# Fitting a minibinder to L-2-amino-thiazoline-4-carboxylic acid hydrolase

A protein surface that mixes greasy and charged groups poses a chemical problem. A binder has to shield the nonpolar parts from water while leaving each nearby charge either solvated or paired. Here a 94-residue helical minibinder faces such a surface on L-2-amino-thiazoline-4-carboxylic acid hydrolase from Bacillota. All structures and binding effects below come from computation, and none has been tested by experiment.

Target sequence: MKNNDYLNNIIMDLTDVLWEEHGTGAQYRTTLVGTKYFKNKYGTKLIKENWQDTLHAVVDVLKDEGIINDATYDKQDFVLTIKFNSCVHLETEKQLVENGINIISCPCSNVVMYFIDKVVGKHSELVKVTIENNECVATICIMGSTSA

Starting binder: NISRRRRRRRRSRRRRSKARNRRRNSSDPEQKNDETILEVLYELLDPFSEELDFLEASGSPRSRRRAARIKRQIRDLVQMIERVRRRMQRAAAV

In silico complex, binder last:
Amino acid sequence: MKNNDYLNNIIMDLTDVLWEEHGTGAQYRTTLVGTKYFKNKYGTKLIKENWQDTLHAVVDVLKDEGIINDATYDKQDFVLTIKFNSCVHLETEKQLVENGINIISCPCSNVVMYFIDKVVGKHSELVKVTIENNECVATICIMGSTSA
Amino acid sequence: NISRRRRRRRRSRRRRSKARNRRRNSSDPEQKNDETILEVLYELLDPFSEELDFLEASGSPRSRRRAARIKRQIRDLVQMIERVRRRMQRAAAV
Repeated sequence: MKNNDYLNNIIMDLTDVLWEEHGTGAQYRTTLVGTKYFKNKYGTKLIKENWQDTLHAVVDVLKDEGIINDATYDKQDFVLTIKFNSCVHLETEKQLVENGINIISCPCSNVVMYFIDKVVGKHSELVKVTIENNECVATICIMGSTSA
Repeated sequence: NISRRRRRRRRSRRRRSKARNRRRNSSDPEQKNDETILEVLYELLDPFSEELDFLEASGSPRSRRRAARIKRQIRDLVQMIERVRRRMQRAAAV
């Protein structure tokens, strides 16, 4: 676990630098963080016929990769809320919050948004990430404009 | 007791009928959902504005392309806010 602790602290340091330089706008610089690994490894295999099947496929590979234990979601109109259970990023996110730094990036939600955008042909935005009952809760808004 | 069947339709009926139909409080799931959606939309305004300011200060060609995208997203956001607000106000006015 010590190598993970070191890497997590490097991630915290990078996040802190982005937060100090950009404030809340920093989250728009990190939307691709975590997505390249899944894009390269799984490609279009995660893109299904609809957003629900695509979301399930992404959650399944996040579980298979050991990044999360499970996830649940709710969608109301264009707002998608996902709760990631036992996310490997949780401790880093807790430490950021304790230090007064907003969670400006959630790699799990970035992967979800990347693949869902491909299916629905729209651009999604991460509104916020909060920690509730030891889960990472991502609030995502699917916008009306195309992802291009 | 008529309850729910008030609505779904199609024809542009004028539903002035009934202010009374709107005595529901904020615990109504549809109204509570709209309030939550509206809150989400307002939460995006500040980050979009900060990102736009940063990108315009940068001035690079890449920053200008991203600024144009953010401007379109702000317009979409305003329209989405207006749609949700109108939906909520019409439900209240019945």

The binder's second helix lies across target strands bearing V79, V127 and C141 and reaches a helical region around Y28 and R29. Its third helix meets the target's E125, F78 and M143. Each design applies a few swaps to the template, the best binder so far, and is compared with it. Swaps always refer to binder residues.

## 1. F54N and R87K

Predicted affinity is essentially unchanged. In helix 2, F54 rests against the target's H22 and R29, whereas the smaller asparagine only grazes H22. In helix 3, R87 forms a salt bridge with the target's D77 that lysine does not maintain. The binder's E51 meanwhile gains contact with the target's G25. Neither the ring nor the bridge appears essential, and the starting binder remains the template.

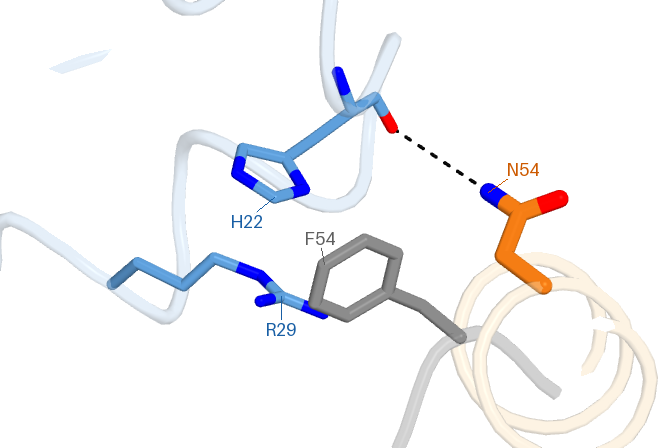
F54N beside the target's H22 and R29, with the old side chain in gray, the new one in orange and target residues in blue. Here and below, any dashes link polar atoms that lie close in one sampled model; the text follows the consensus of the predictions, so the two can differ.

## 2. E43V and R69Y

These swaps are predicted to be harmless but bring no gain. Valine in helix 2 keeps E43's contact with the target's V127 and gives up its salt bridge to K128. In helix 3, tyrosine hydrogen-bonds to the target's E125, which R69 only brushes. The loss and gain may cancel, or both may be minor. The template stays.

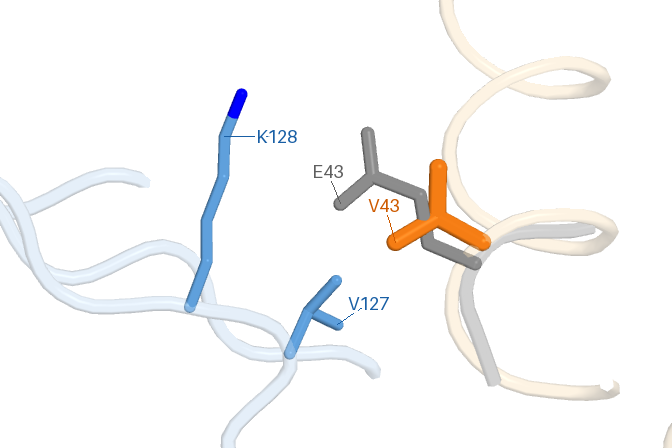
E43V with the target's V127 and K128.

## 3. V40I, F48L and R87D

Predicted affinity falls, and the binder cannot be placed reliably. In the template, V40 nestles among the target's V79, V127 and T139, while F48 lies against Y28, E125 and M143. Isoleucine might crowd the first spot and leucine underfill the second. Aspartate at 87 would also face the like charge of the target's D77. Any of these could contribute, and none is kept.

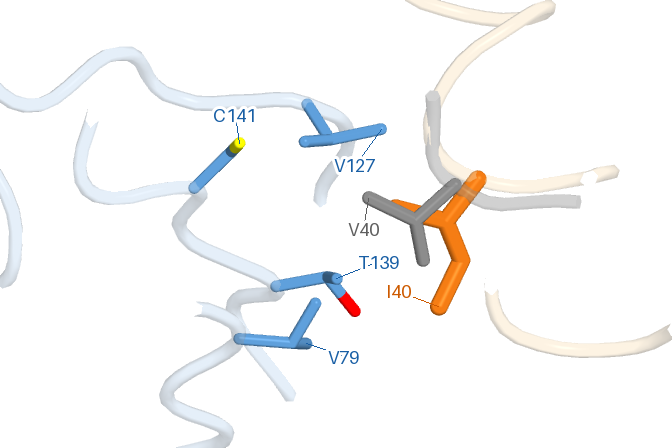
V40I among the target's V79, V127, T139 and C141.

## 4. L44Y and L77F

The pair is predicted to destabilize the complex, and no dependable binding arrangement emerges. L44 in helix 2 normally covers the target's V127 and C141, and L77 in helix 3 touches M143. Both replacements are bulkier and more rigid, so they may not fit where leucine does. Both leucines are retained.

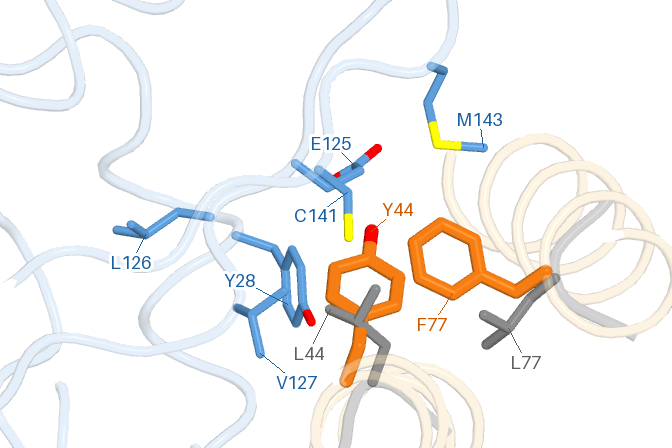
L44Y and L77F near the target's Y28, E125, L126, V127, C141 and M143.

## 5. I37R, Q73R and D76E

Predicted affinity rises. In helix 2, I37 touches the target's Q76, F78 and V79, while arginine lies along D77 and F78. Its long stem and charged tip plausibly suit a loop that is both aromatic and acidic.

In helix 3, Q73R turns a hydrogen bond with the target's E125 into a salt bridge and adds contact with H123. D76 only skims the target's G144 and S145, but the longer glutamate hydrogen-bonds to H123. Elsewhere, the binder's N33 loses its bond to Q76, and V40 loses touch with T139. The benefit cannot be assigned to one swap, and all three enter the new template.

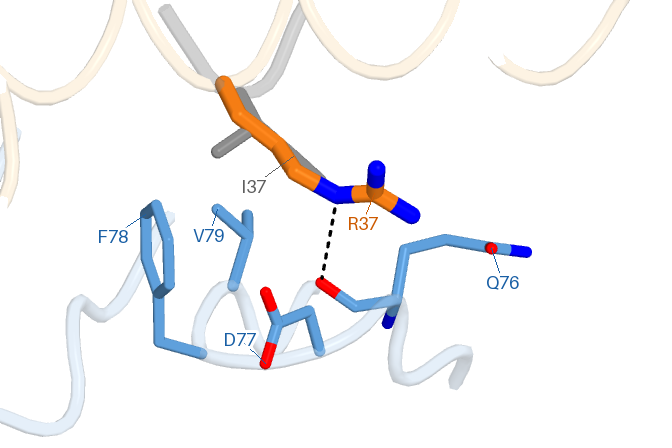
I37R beside the target's Q76, D77, F78 and V79.

## 6. Y42I and E51D

The predicted effect is negative. Position 42 in helix 2 has no lasting target contact with either side chain. At 51, aspartate preserves the salt bridge to the target's R29 but loses glutamate's contact with Y28. That loss could matter here, although replacing Y42 could also disturb the binder's own fold. Neither swap is adopted.

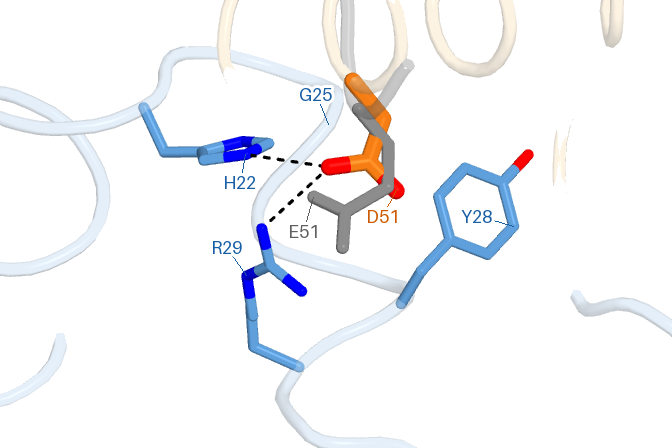
E51D with the target's H22, G25, Y28 and R29.

## 7. R73N and M80V

Predicted affinity falls sharply, leaving the binder's placement uncertain. Both swaps shorten side chains on helix 3. Asparagine cannot reproduce R73's salt bridge to the target's E125, and valine probably lacks the reach that lets M80 touch both F78 and M143. The helix may lose polar and nonpolar support at once. The template is unchanged.

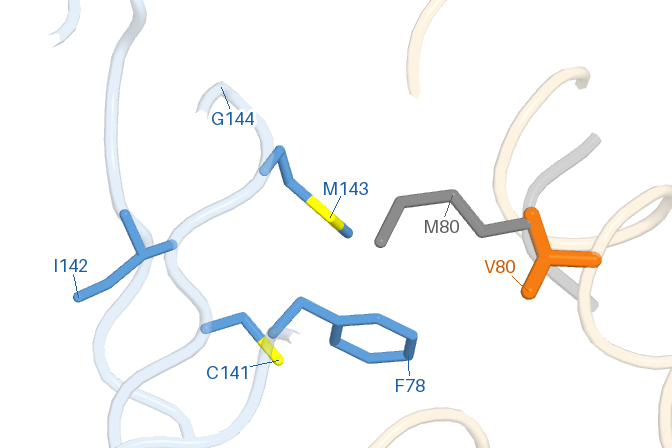
M80V near the target's F78, C141, I142, M143 and G144.

## 8. F54E and L55Q

The predicted effect is neutral. Glutamate at 54 still touches the target's H22, adds a hydrogen bond to it and forms a salt bridge with R29. Position 55 only brushes R29 before and after. New polar contacts need not help, perhaps because exposed groups already interact well with water. These swaps are set aside.

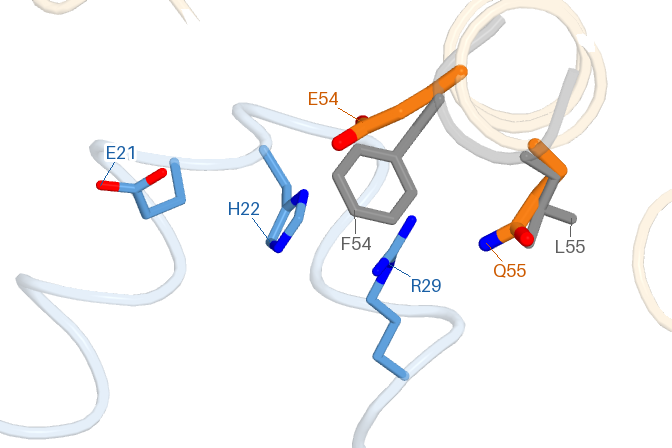
F54E and L55Q near the target's E21, H22 and R29.

## 9. E43I and R73H

Predicted affinity holds roughly level. Isoleucine, like valine earlier, keeps position 43 against the target's V127 without the bridge to K128. Histidine at 73 gives up the bridge to the target's E125, but stays against H123 and hydrogen-bonds to Y28. Both salt bridges therefore seem replaceable, at least in this combination. The template keeps E43 and R73.

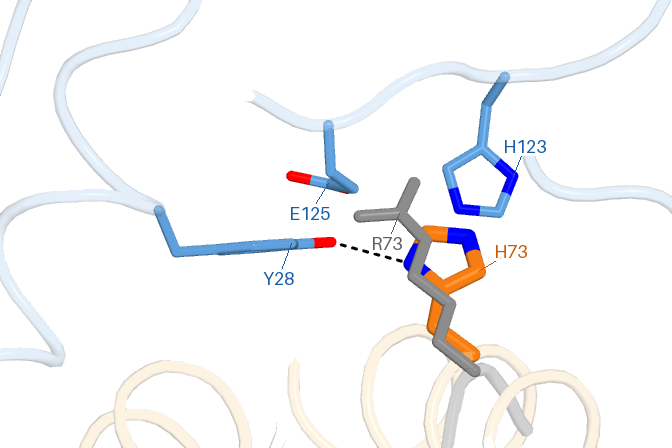
R73H with the target's Y28, H123 and E125.

## 10. L41M and L44G

These swaps are predicted to diminish binding severely, and the modeled placement becomes unreliable. In the template, L41 leans on the target's F78, and L44 touches E125, V127 and C141. Methionine remains nonpolar, but glycine removes a side chain altogether and tends to loosen a helix. L44G is thus the likelier cause, though it is not tested alone. Both are discarded.

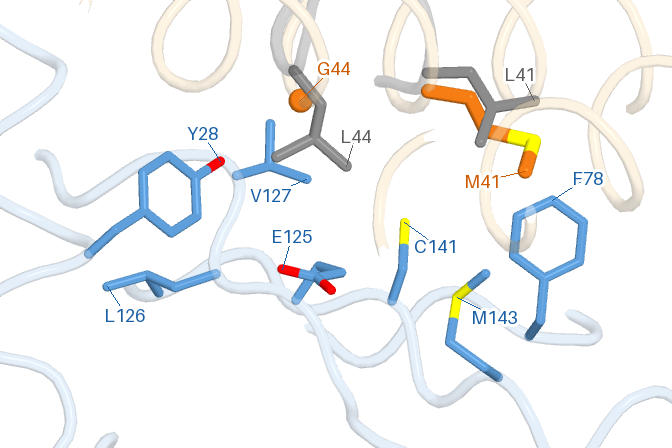
L44G and L41M near the target's Y28, F78, E125, L126, V127, C141 and M143.

## 11. L41K and R66K

The combination is predicted to be very harmful, with no convincing model of the complex. L41K introduces a charge where leucine meets the target's F78, and burying an unpaired charge is costly. R66K in helix 3 retains the positive charge that already sits near the target's R29. Chemistry points more toward position 41, but does not clear 66. Neither swap carries forward.

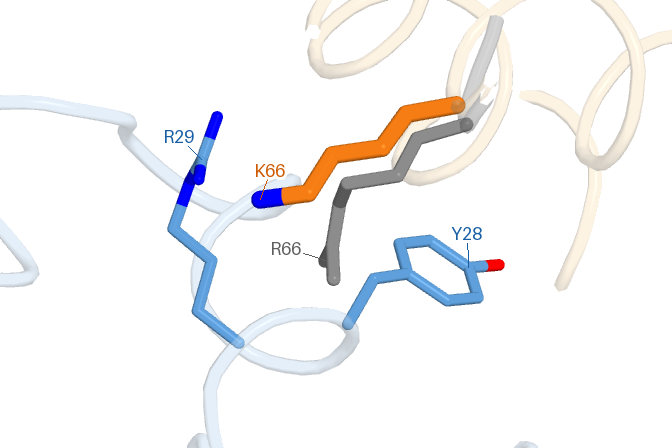
R66K near the target's Y28 and R29.

## 12. P47G and F54M

This pair is predicted to boost binding. P47 in helix 2 touches the target's T24, Q27 and Y28, whereas glycine only grazes Y28. Methionine at 54 keeps contact with the target's H22 but leaves R29. The binder's E51 gains contact with G25, while E50 loses a hydrogen bond to T24's backbone and E43 no longer lies against K128, though their salt bridge remains.

These contacts do not explain the gain. Proline strains helices, so removing it may let this one settle differently. Both swaps join the template.

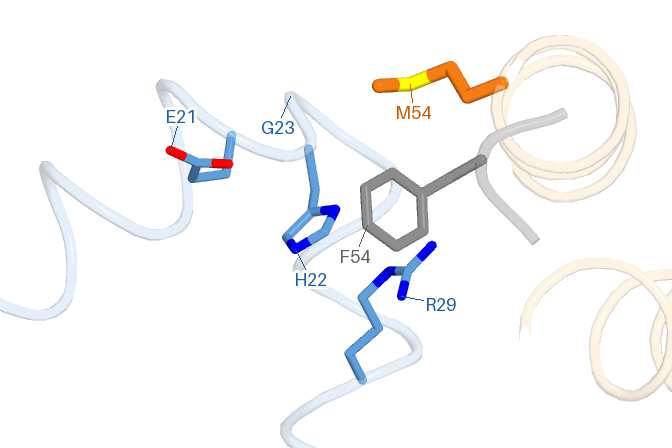
F54M with the target's E21, H22, G23 and R29.

## 13. V40A and R73Q

Predicted affinity drops steeply. In the current template V40 touches the target's V79, V127 and T139, but alanine reaches only V127. Glutamine at 73 trades the salt bridge with the target's E125 for a hydrogen bond and loses contact with H123. The binder's R66 comes to rest against R29.

Since histidine is tolerated at 73, the missing bridge alone is an unlikely explanation. Lost contact with H123, a gap at position 40, or both could be responsible. The template stands.

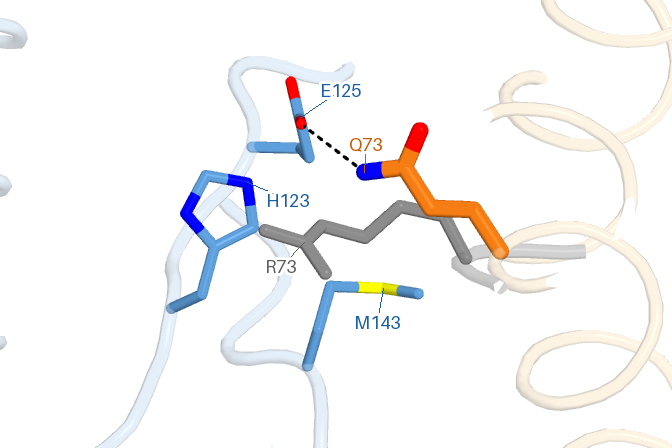
R73Q with the target's H123, E125 and M143.

## 14. E43D, E51R and R73I

The predicted effect is strongly negative, and the binder finds no well-defined position. E51R puts a positive charge where glutamate pairs with the target's R29, which should cause repulsion. R73I removes a polar partner for the target's E125, and E43D shortens the side chain that meets V127 and K128. The charge reversal is a natural suspect, but the effects cannot be separated. All three are dropped.

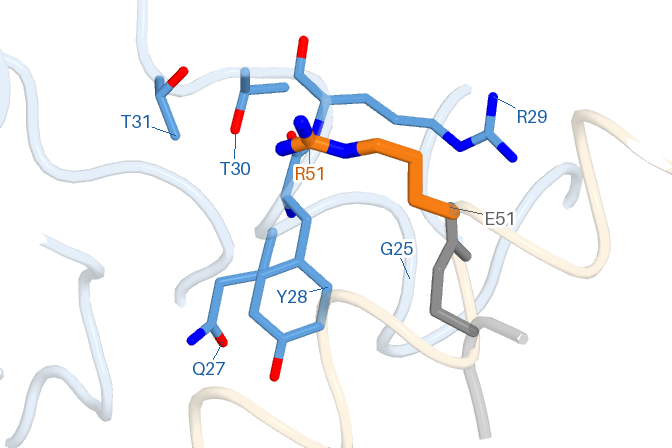
E51R, with the variant laid onto the earlier design's pose, near the target's G25, Q27, Y28, R29, T30 and T31.

## 15. R6K and E50D

Predicted affinity hardly moves. Position 6, in a binder loop, makes no persistent target contact either way. E50 in helix 2 still has a hydrogen bond to the target's T24 in the template, but the shorter aspartate only skims that residue. The binder's R66 gains contact with R29. The T24 bond appears to contribute little, and the template stays.

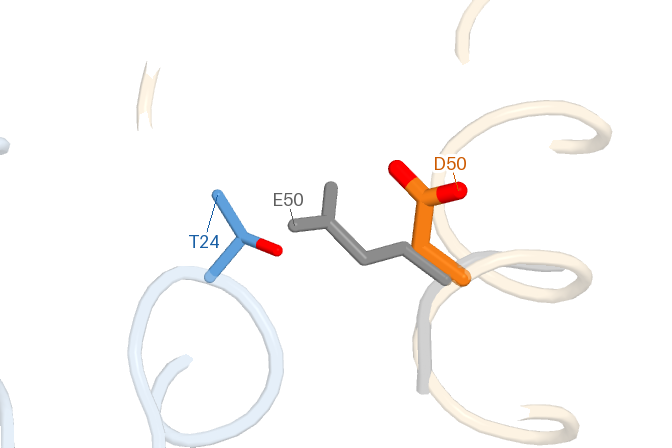
E50D beside the target's T24.

## 16. F48M and E50D

The swaps are predicted to be harmless, with no clear benefit. Methionine meets the target's Y28 and E125 just as F48 does, and aspartate at 50 again falls short of bonding to T24. Position 48 apparently does not need a ring if a long, flexible nonpolar chain covers the same surface. Neither swap is taken up.

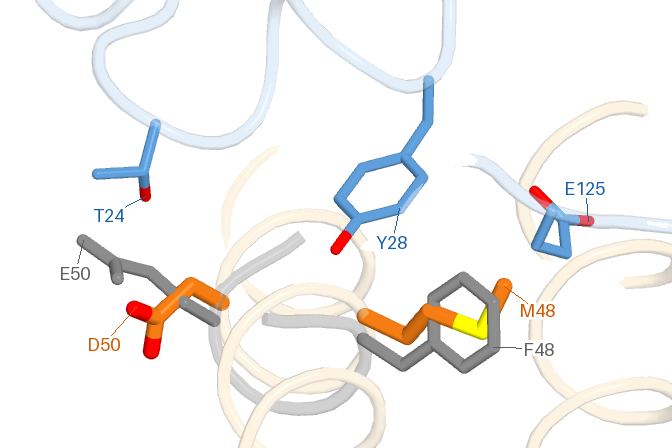
F48M and E50D with the target's T24, Y28 and E125.

## 17. E51D and M54R

These swaps are predicted to stabilize the complex. Aspartate at 51 keeps the salt bridge to the target's R29 and the contacts with G25 and Y28. Arginine at 54 stays against the target's H22 and adds a hydrogen bond to the backbone of E20. Elsewhere, the binder's N33 bonds to Q76 again, E43 settles against K128, and R66 touches R29.

In design 6, E51D loses Y28 and accompanies a fall in predicted affinity, so its effect may depend on the surrounding residues. Arginine's reach could also explain the gain here, but neither swap is isolated. Both are carried forward.

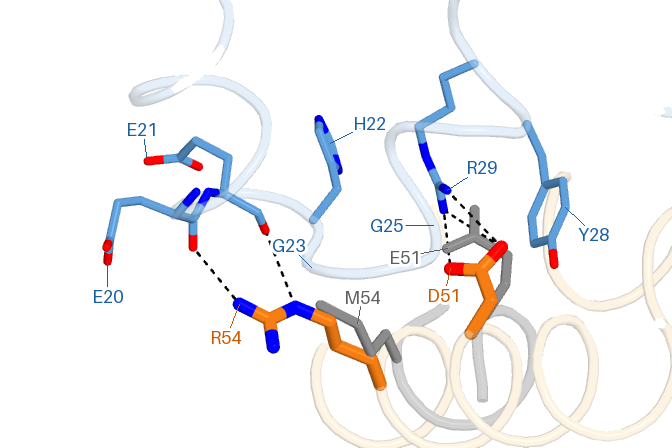
E51D and M54R near the target's E20, E21, H22, G23, G25, Y28 and R29.

## The resulting binder

Design 17 is the best overall, with a confidently modeled interface and a predicted affinity far above that of the starting binder. It differs from the start by I37R, P47G, E51D, F54R, Q73R and D76E. In this model, the binder's R37 hydrogen-bonds to the backbone of the target's Q76, and its E76 bonds to the backbone of G144.

Final binder: NISRRRRRRRRSRRRRSKARNRRRNSSDPEQKNDETRLEVLYELLDGFSEDLDRLEASGSPRSRRRAARIKRRIRELVQMIERVRRRMQRAAAV

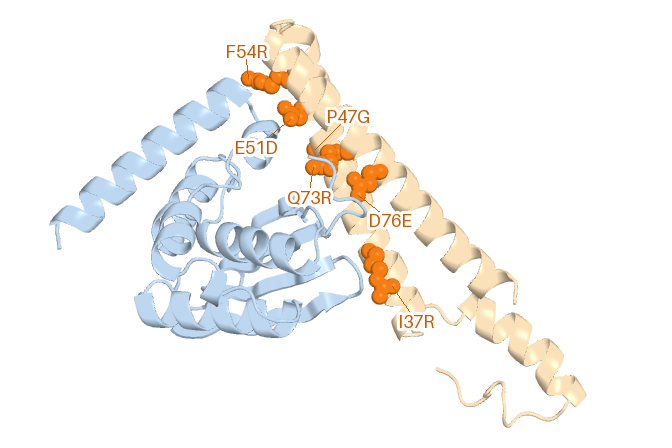
The final complex, with the target in pale blue, the binder in pale orange and side chains that differ from the start as orange spheres.

## What this target wants

The predictions favor a closely fitted nonpolar center. The binder's V40, L41 and L44 cover the target's V79, F78, V127 and C141, while L77 and M80 meet M143. Phenylalanine or methionine at 48 suits the target's Y28. Because the swaps come in groups, these preferences are inferences.

Around that center, the models favor an acid at binder position 51 facing the target's R29, and arginine or histidine at 73 against H123. Arginine at 37 and 54, glycine at 47 and glutamate at 76 all arrive in combinations predicted to help. Position 43 accepts glutamate, valine or isoleucine against the target's V127, position 50 accepts either acid, and 54 tolerates varied chemistry.

The predictions argue against resizing the side chains at 40, 44, 77 and 80, placing a charge at 41, or setting like charges against the target's R29 from 51 or its D77 from 87. They favor keeping the nonpolar fit intact and varying the polar residues at its edges.